Scientist: The target is a DUF4440 domain-containing protein from Burkholderiales: MRKIYLVAAALAGALMCVGATQGAETDVAPVNLSSAHPLPDGSLEDVKNRFRQLTSAANRHDATAIAQMFWDSPSALLVAKSVDPAEGSWAGFWGSESVAHKLQDIYAAGTLTLFPDWVKLKAVGISSTVAQTYAPMKIAVNYGGQDPSPRPFIMIIQWLNLDGQWKIASEIILPVPSP

The starting design is a minibinder of 74 residues: NDEVEDLMFSAYFQADFDDPELREKMQEAVDKLNEAKRLAAEGGDDDPEVDEAYAEARDAFREVIELARRKKEQ

Structure prediction before any mutation:
């Protein structure tokens, strides 16, 4: 946690002056880039545990459990993107109802299996109530009883703490292009 | 062919599988991908027949994605 103690700020006054000028224009004070904003005690591990719960629910093919982990809001977001330039698009689902519908659709038609790279999983606090996970992983899609090869993706999730529960505000699934 | 399998992921997310036309097109594309994989295992990746089979699977997944996009615009 970086304190407003910018006592170090007094020593780096020239740099902070430049940042202060920019901050006034944006209405939002810059986050201290030298450290993540501290989460309440134990909250970082709680966020990682929610990610493990998401992975477990996906690998049980439990669309209802996954949907319940999403923020119950029209602002919740699920995005999946393809590497194919000819596609020119991405699948984006705004709102917890749209997300829930797509999750039911996915698991009625087939399955998704997640293989996170647990060594590379990163979780950081953005604020006391906002966190982010960054998870390299492989994802396998099984449609029509097929079990295709897992493919590399990065899953980025923005988490909100709502009354002591970490909920998914946005989940972004990015492909890793073949070299 | 890795990029065909990545297209399958995209088709899977973009299509609404309550629609029987999209289900049928998706199954057709998956069948073509599996045939390409079978041929690759038998004949090797450099076989022109394998290249053609992967191209057919790729085109089939692109058809799924395009059909899904048109149906969303309705």
């Amino acid at each position: 946690m970086r304190k407003i103690y910018l006592v170090a700020a007094a020593l780096a006054g020239a740099l902070m002056c430049v940042g202060a000028t920019q901050g006034a224009e944006t209405d939002v004070a810059p986050v201290n880039l030298s450290s993540a904003h501290p989460l309440p005690d134990g909250s970082l591990e709680d966020v990682k545990n929610r990610f493990r719960q998401l992975t477990s629910a996906a690998n049980r093919h439990d669309a209802t459990a996954i949907a319940q982990m999403f923020w119950d809001s029209p602002s919740a977001l699920l995005v999946a993107k393809s590497v194919d330039p000819a596609e020119g698009s991405w699948a984006g689902f705004w709102g917890s109802e749209s997300v829930a519908h797509k999750l039911q659709d996915i698991y009625a038609a087939g399955t998704l299996t997640l293989f996170p790279d647990w060594v590379k999983l990163k979780a950081v606090g953005i604020s006391s109530t906002v966190a982010q996970t960054y998870a390299p992983m492989k994802i396998a899609v099984n449609y029509g009883g097929q079990d295709p090869s897992p493919r590399p993706f990065i899953m980025i999730i923005q988490w909100l703490n709502l009354d002591g529960q970490w909920k998914i505000a946005s989940e972004i699934i990015l492909p890793v292009p073949s070299p | 062919n890795d990029e065909v399998e990545d297209l399958m992921f995209s088709a899977y997310f973009q299509a609404d599988f309550d629609d029987p036309e999209l289900r049928e097109k998706m199954q057709e594309a998956v069948d073509k991908l599996n045939e390409a994989k079978r041929l690759a295992a038998e004949g090797g990746d450099d076989d022109p027949e394998v290249d053609e089979a992967y191209a057919e699977a790729r085109d089939a997944f692109r058809e799924v994605i395009e059909l899904a996009r048109r149906k969303k615009e309705q």

How does it sit?

Colleague: The structures and all effects on binding here are computed predictions, not measurements. The binder has three helices. Residues numbered up to 74 are the binder's in what follows, and higher numbers are the target's.

Helix 1 makes most of the contact. F9 rests against the target's strand residues A80, I139, V141, F153 and I173, while Y12 and F13 meet I106 and L112. In the following loop, F17 lies against D105, A109 and Y143. Helix 2 touches Y143 and Q146. Salt bridges join D2 and D6 to R151, and R62 on helix 3 to D84.

Scientist: What does the substitution R23L do?

Colleague: The calculation strongly disfavors it. R23, on helix 2, only grazes Y143, yet with leucine the binder has no reliable placement. That slight contact doesn't explain so large an effect.

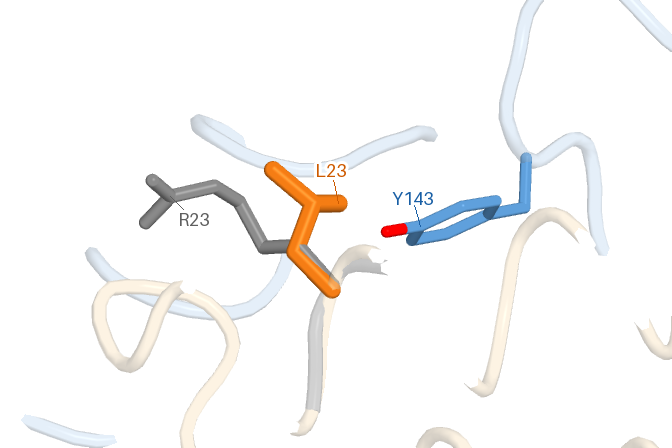
R23L overlaid on the earlier pose, with the old side chain gray, the new one orange and target Y143 blue. Each close-up shows one of several predicted models, with close polar atoms joined by dashes; only those that persist from model to model count as bonds in the text.

Scientist: And E3D, Y12N, R23N and R62K together?

Colleague: That step is strongly disfavored too, and leaves the pose uncertain. Y12 fits among I106, L112, V141 and Y143 and hydrogen-bonds to the backbone of I106 and T111. A small, polar asparagine probably cannot fill that space. But R23 and the salt-bridging R62 also change, so the blame can't be assigned. E3 has no steady contact.

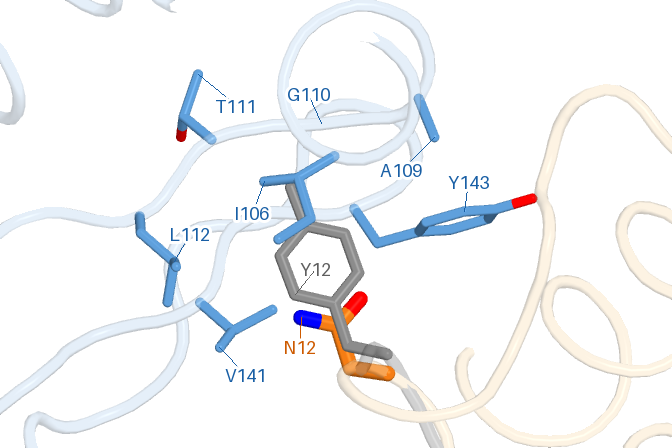
Y12N overlaid on the earlier pose, among target I106, L112, V141 and Y143.

Scientist: What about M8E, on helix 1?

Colleague: It is disfavored. Methionine lies against V141 and P148, whereas glutamate keeps only V141. Elsewhere E5 and Y12 gain hydrogen bonds, and N34 stops packing against Q146. A carboxylate is probably a poor match for this nonpolar patch.

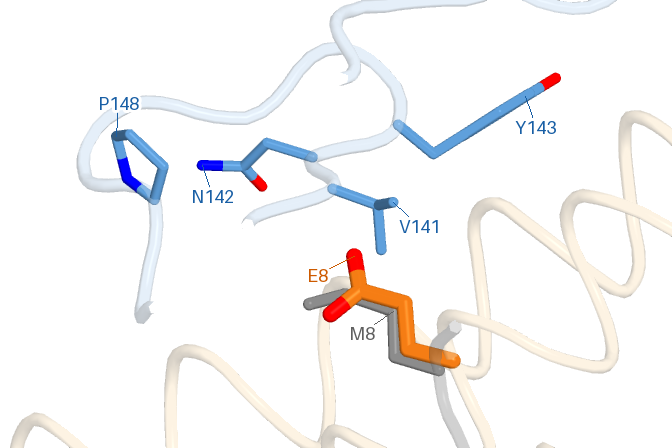
M8E beside target V141, N142, Y143 and P148.

Scientist: How does A15Q fare in the loop?

Colleague: The calculation disfavors it. The backbone of A15 hydrogen-bonds to K102, which glutamine merely brushes. Y12 also loses its backbone bond to K102, and F9 loses A80, suggesting that the longer side chain shifts how helix 1 sits.

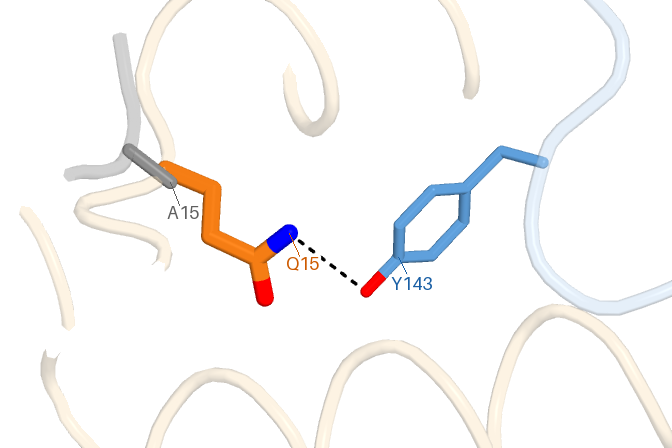
A15Q shown with target Y143.

Scientist: And F17I, in the same loop?

Colleague: Strongly disfavored. F17 makes a backbone hydrogen bond to D105 and sets its ring against A109 and Y143; with isoleucine, no dependable pose emerges. A side chain branched next to the backbone may be a poor stand-in for a flat ring.

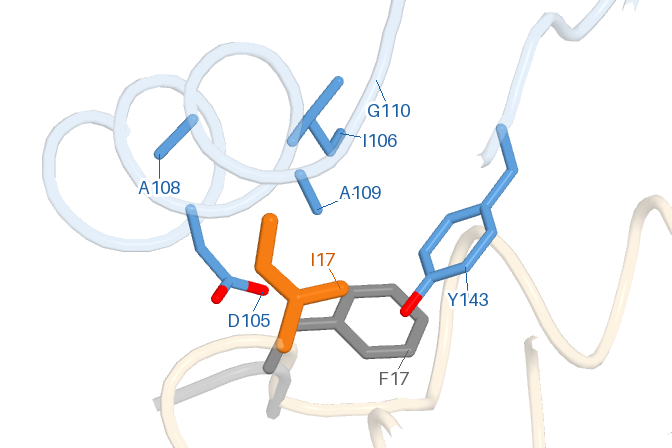
F17I overlaid on the earlier pose, near target D105, I106, A109 and Y143.

Scientist: Back on helix 1, what does S10L do?

Colleague: It is disfavored, so the starting design remains the running best. Serine hydrogen-bonds to E87. Leucine instead meets S82, S89 and W90, and I65 loses E87 as well. The new packing, even with hydrogen bonds gained elsewhere, apparently fails to repay what is lost.

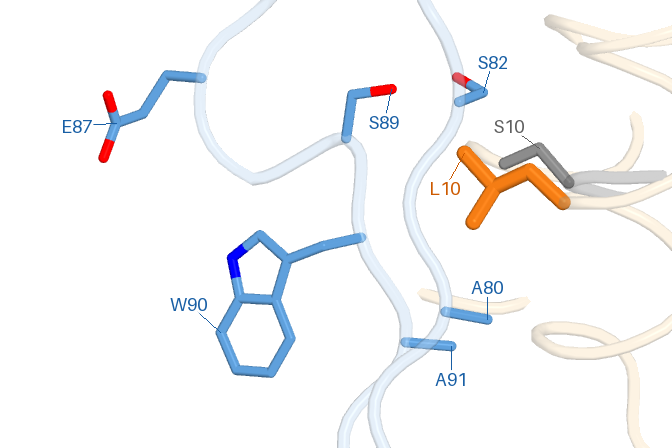
S10L among target S82, E87, S89 and W90.

Scientist: What happens with F17H?

Colleague: The calculation favors it, and it becomes the running best. Histidine keeps the backbone bond to D105 and the packing against D105, A109 and Y143, and adds I106. Elsewhere Q27 gains a hydrogen bond to the G144 backbone and D2 one to S178, while Y12 loses its bond to K102. Taken with the isoleucine result, this suggests the site suits a flat ring, and a smaller, more polar one may sit better beside D105.

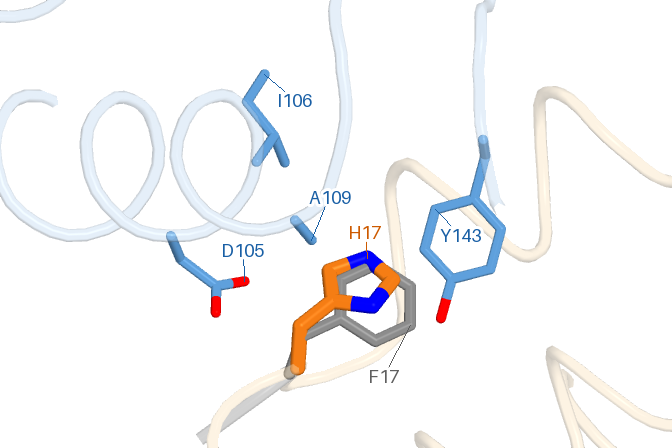
F17H against target D105, I106, A109 and Y143.

Scientist: With H17 in place, what about D2P?

Colleague: That is favored and carried forward. Aspartate's salt bridge to R151 and hydrogen bond to S178 give way to simple packing against S178, while E5 gains a hydrogen bond to S149. The contacts don't obviously explain the gain. Proline often suits the first turn of a helix, where its missing backbone NH costs little, so it may steady helix 1.

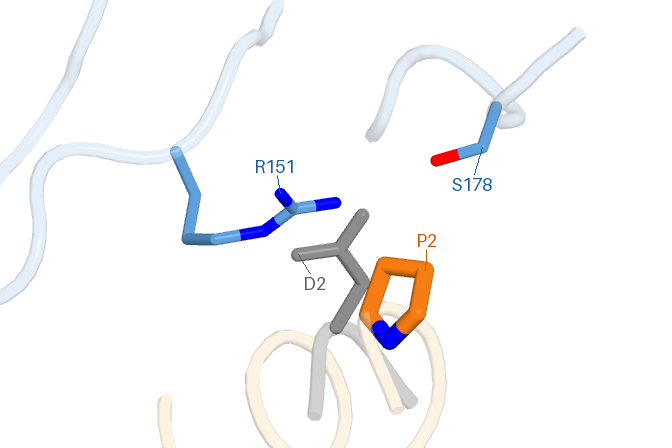
D2P near target R151 and S178.

Scientist: How about L7E, F13W, I65V and K72I in one step?

Colleague: They are strongly disfavored, with no trustworthy placement. F13 is enclosed by A80, F93, K102, I106 and L112, where tryptophan may be too bulky. L7E would also put a negative charge beside D84. On helix 3, I65 rests against A86 and E87, and K72 skims F93. None of the four is tested alone.

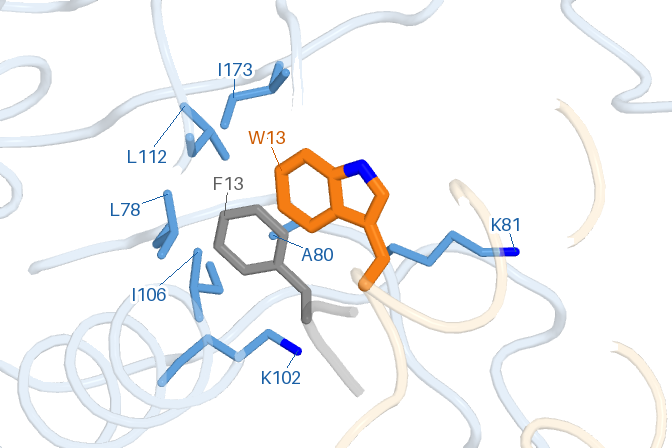
F13W among target L78, A80, K102, I106, L112 and I173.

Scientist: And S10F, Y12F, A15I and D31N?

Colleague: This set is favored, and all four join the running best. F10 gives up serine's hydrogen bond to E87 and spreads across A80, K81, S82, W90 and A91. F12, lacking the hydroxyl, loses the bonds to the I106 and T111 backbone but keeps its packing and adds A109. I15 retains the backbone bond to K102, and position 31 has no steady contact before or after.

A broad ring at position 10 may cover this surface better than leucine does, but no single substitution can take the credit.

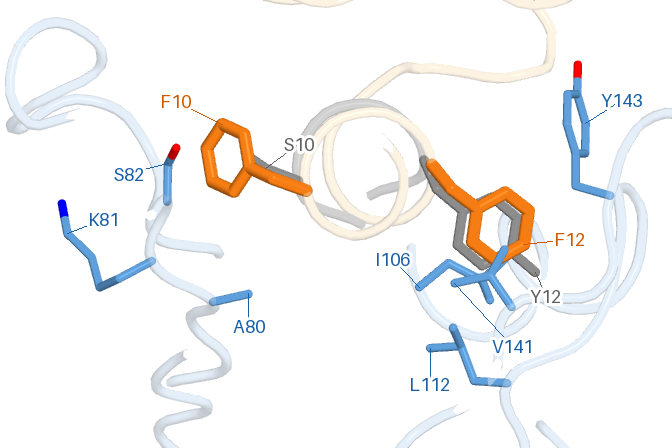
Y12F and S10F with target A80, K81, S82, I106, L112, V141 and Y143.

Scientist: What comes of P2D, F13P, Q14K and E73K?

Colleague: The calculation strongly disfavors them and can't settle on a pose. F13 now meets L78, A80, F93, I106 and I173. Proline would remove that ring and, this far into the helix, probably distort it. That is only a likely cause: Q14 lies against W90, A91 and F93, and P2D undoes a favored substitution. E73 hardly reaches W90.

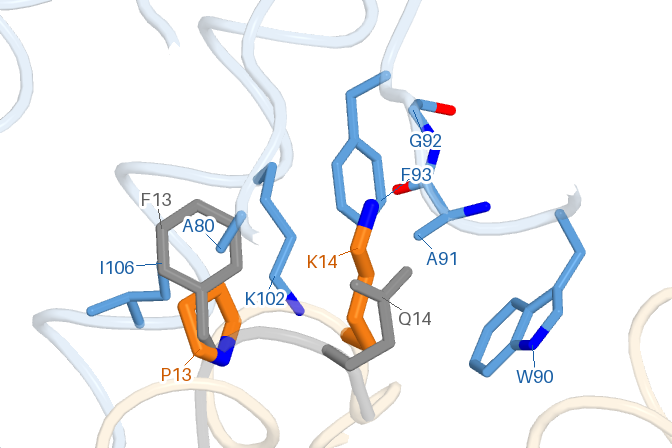
F13P and Q14K overlaid on the earlier pose, near target A80, W90, A91, F93, K102 and I106.

Scientist: What does D6Y do?

Colleague: It is strongly disfavored. D6, on helix 1, touches V83 and forms a salt bridge with R151, and the tyrosine variant has no convincing pose. With D2 already replaced, this removes the remaining salt bridge to R151. The ring's bulk may also interfere.

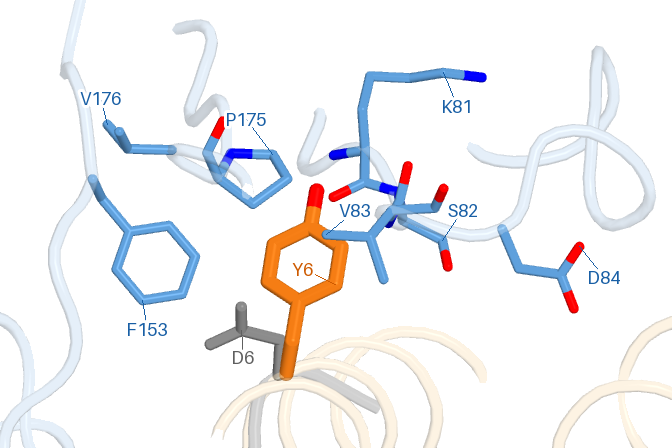
D6Y overlaid on the earlier pose, near target K81, S82, V83, D84 and F153.

Scientist: And N34K, on helix 2?

Colleague: The calculation is essentially indifferent, so N34 stays. Asparagine rests against Q146, and lysine reaches G145 as well. Extra contact with this target loop seems to add little.

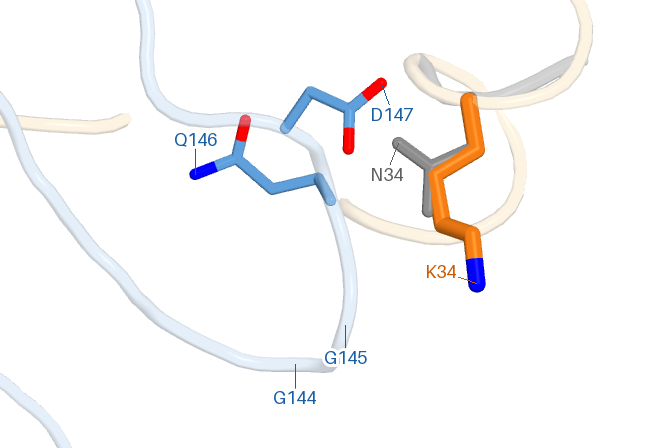
N34K beside target G144, G145, Q146 and D147.

Scientist: What if D6Y comes with F12Y, I15L and I65K?

Colleague: That combination is strongly disfavored, and its placement is unreliable. D6Y does as much alone, so it could account for the result. F12Y restores a ring that fits in earlier designs, I15 bonds to K102 through its backbone, and I65 now only grazes E87 and W90. Those three substitutions don't rescue the design, but their separate effects are unknown.

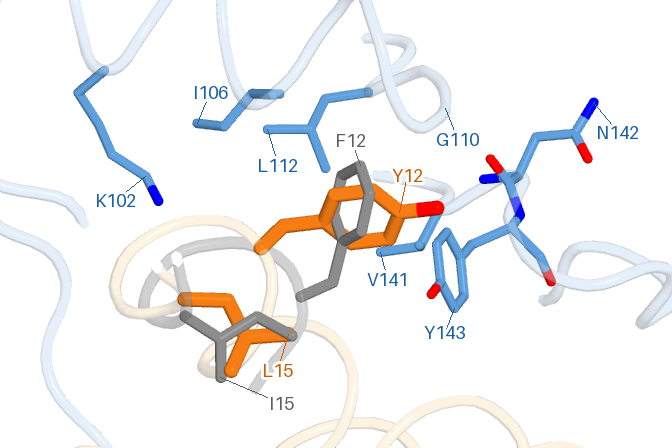
F12Y and I15L overlaid on the earlier pose, with target K102, I106, L112, V141 and Y143.

Scientist: How does L7M fare?

Colleague: It comes out disfavored. Leucine, on helix 1, leans against D84; methionine leaves it and just brushes E87. K72 also loses a hydrogen bond to the G92 backbone. Both side chains are nonpolar, so leucine's branched shape may be what matters.

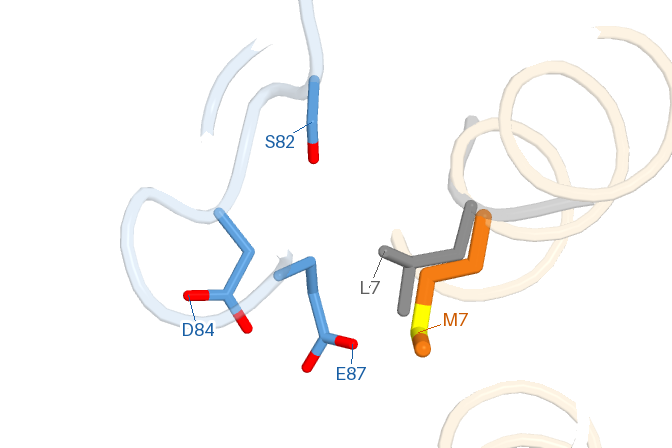
L7M near target S82, D84 and E87.

Scientist: And P2R, F9L, Q27D and K37L?

Colleague: The calculation strongly disfavors them, finding no clear pose. F9 fills a hydrophobic site formed by A80, L112, I139, V141, F153 and I173, which leucine may underfill. But Q27 bonds to the G144 backbone, and K37 to Q146 and the D147 backbone, bonds a leucine side chain cannot make. P2R also removes the favored proline beside S178. Any of these could contribute.

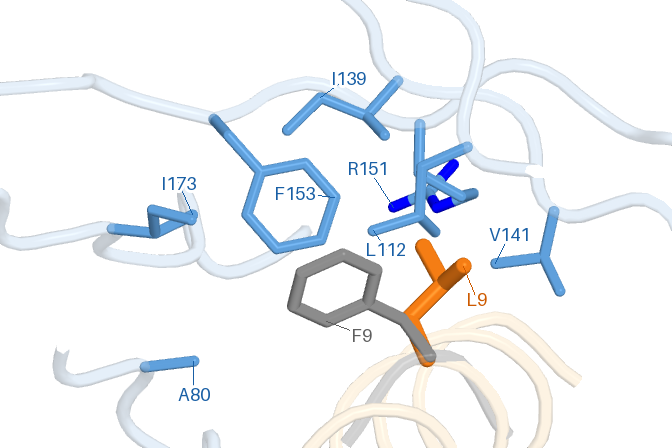
F9L overlaid on the earlier pose, among target A80, L112, I139, V141, F153 and I173.

Scientist: Which design is best overall?

Colleague: The one carrying D2P, S10F, Y12F, A15I, F17H and D31N. It is strongly favored over the start, and its interface is predicted with confidence: NPEVEDLMFFAFFQIDHDDPELREKMQEAVNKLNEAKRLAAEGGDDDPEVDEAYAEARDAFREVIELARRKKEQ

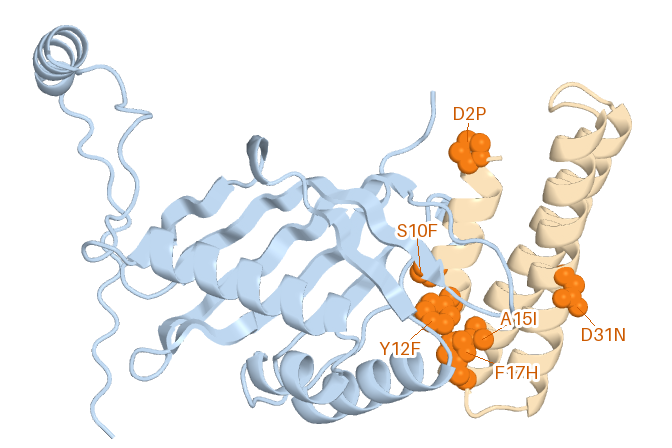
The whole final complex, with the target pale blue, the binder pale orange and the side chains that differ from the start as orange spheres.

Scientist: So what does this target want from a binder?

Colleague: The predictions favor an aromatic face on helix 1: F9 against the target's hydrophobic strands, F10 across A80 to S82 and W90, and F12 and F13 around I106. The evidence for those rings comes from contacts and combined substitutions. Single substitutions support proline at 2, aspartate at 6 facing R151, leucine at 7, methionine over glutamate at 8, and a flat ring at 17, preferably histidine. Around this core, the binder's loop makes backbone hydrogen bonds to K102 and D105, helix 2 follows the target loop from Y143 to D147, and helix 3 meets W90.

The predictions argue against tyrosine at 6, methionine at 7, leucine at 10, glutamine at 15 and isoleucine at 17. They also warn against leucine at 23, a reminder that a position with almost no target contact is not necessarily free to change.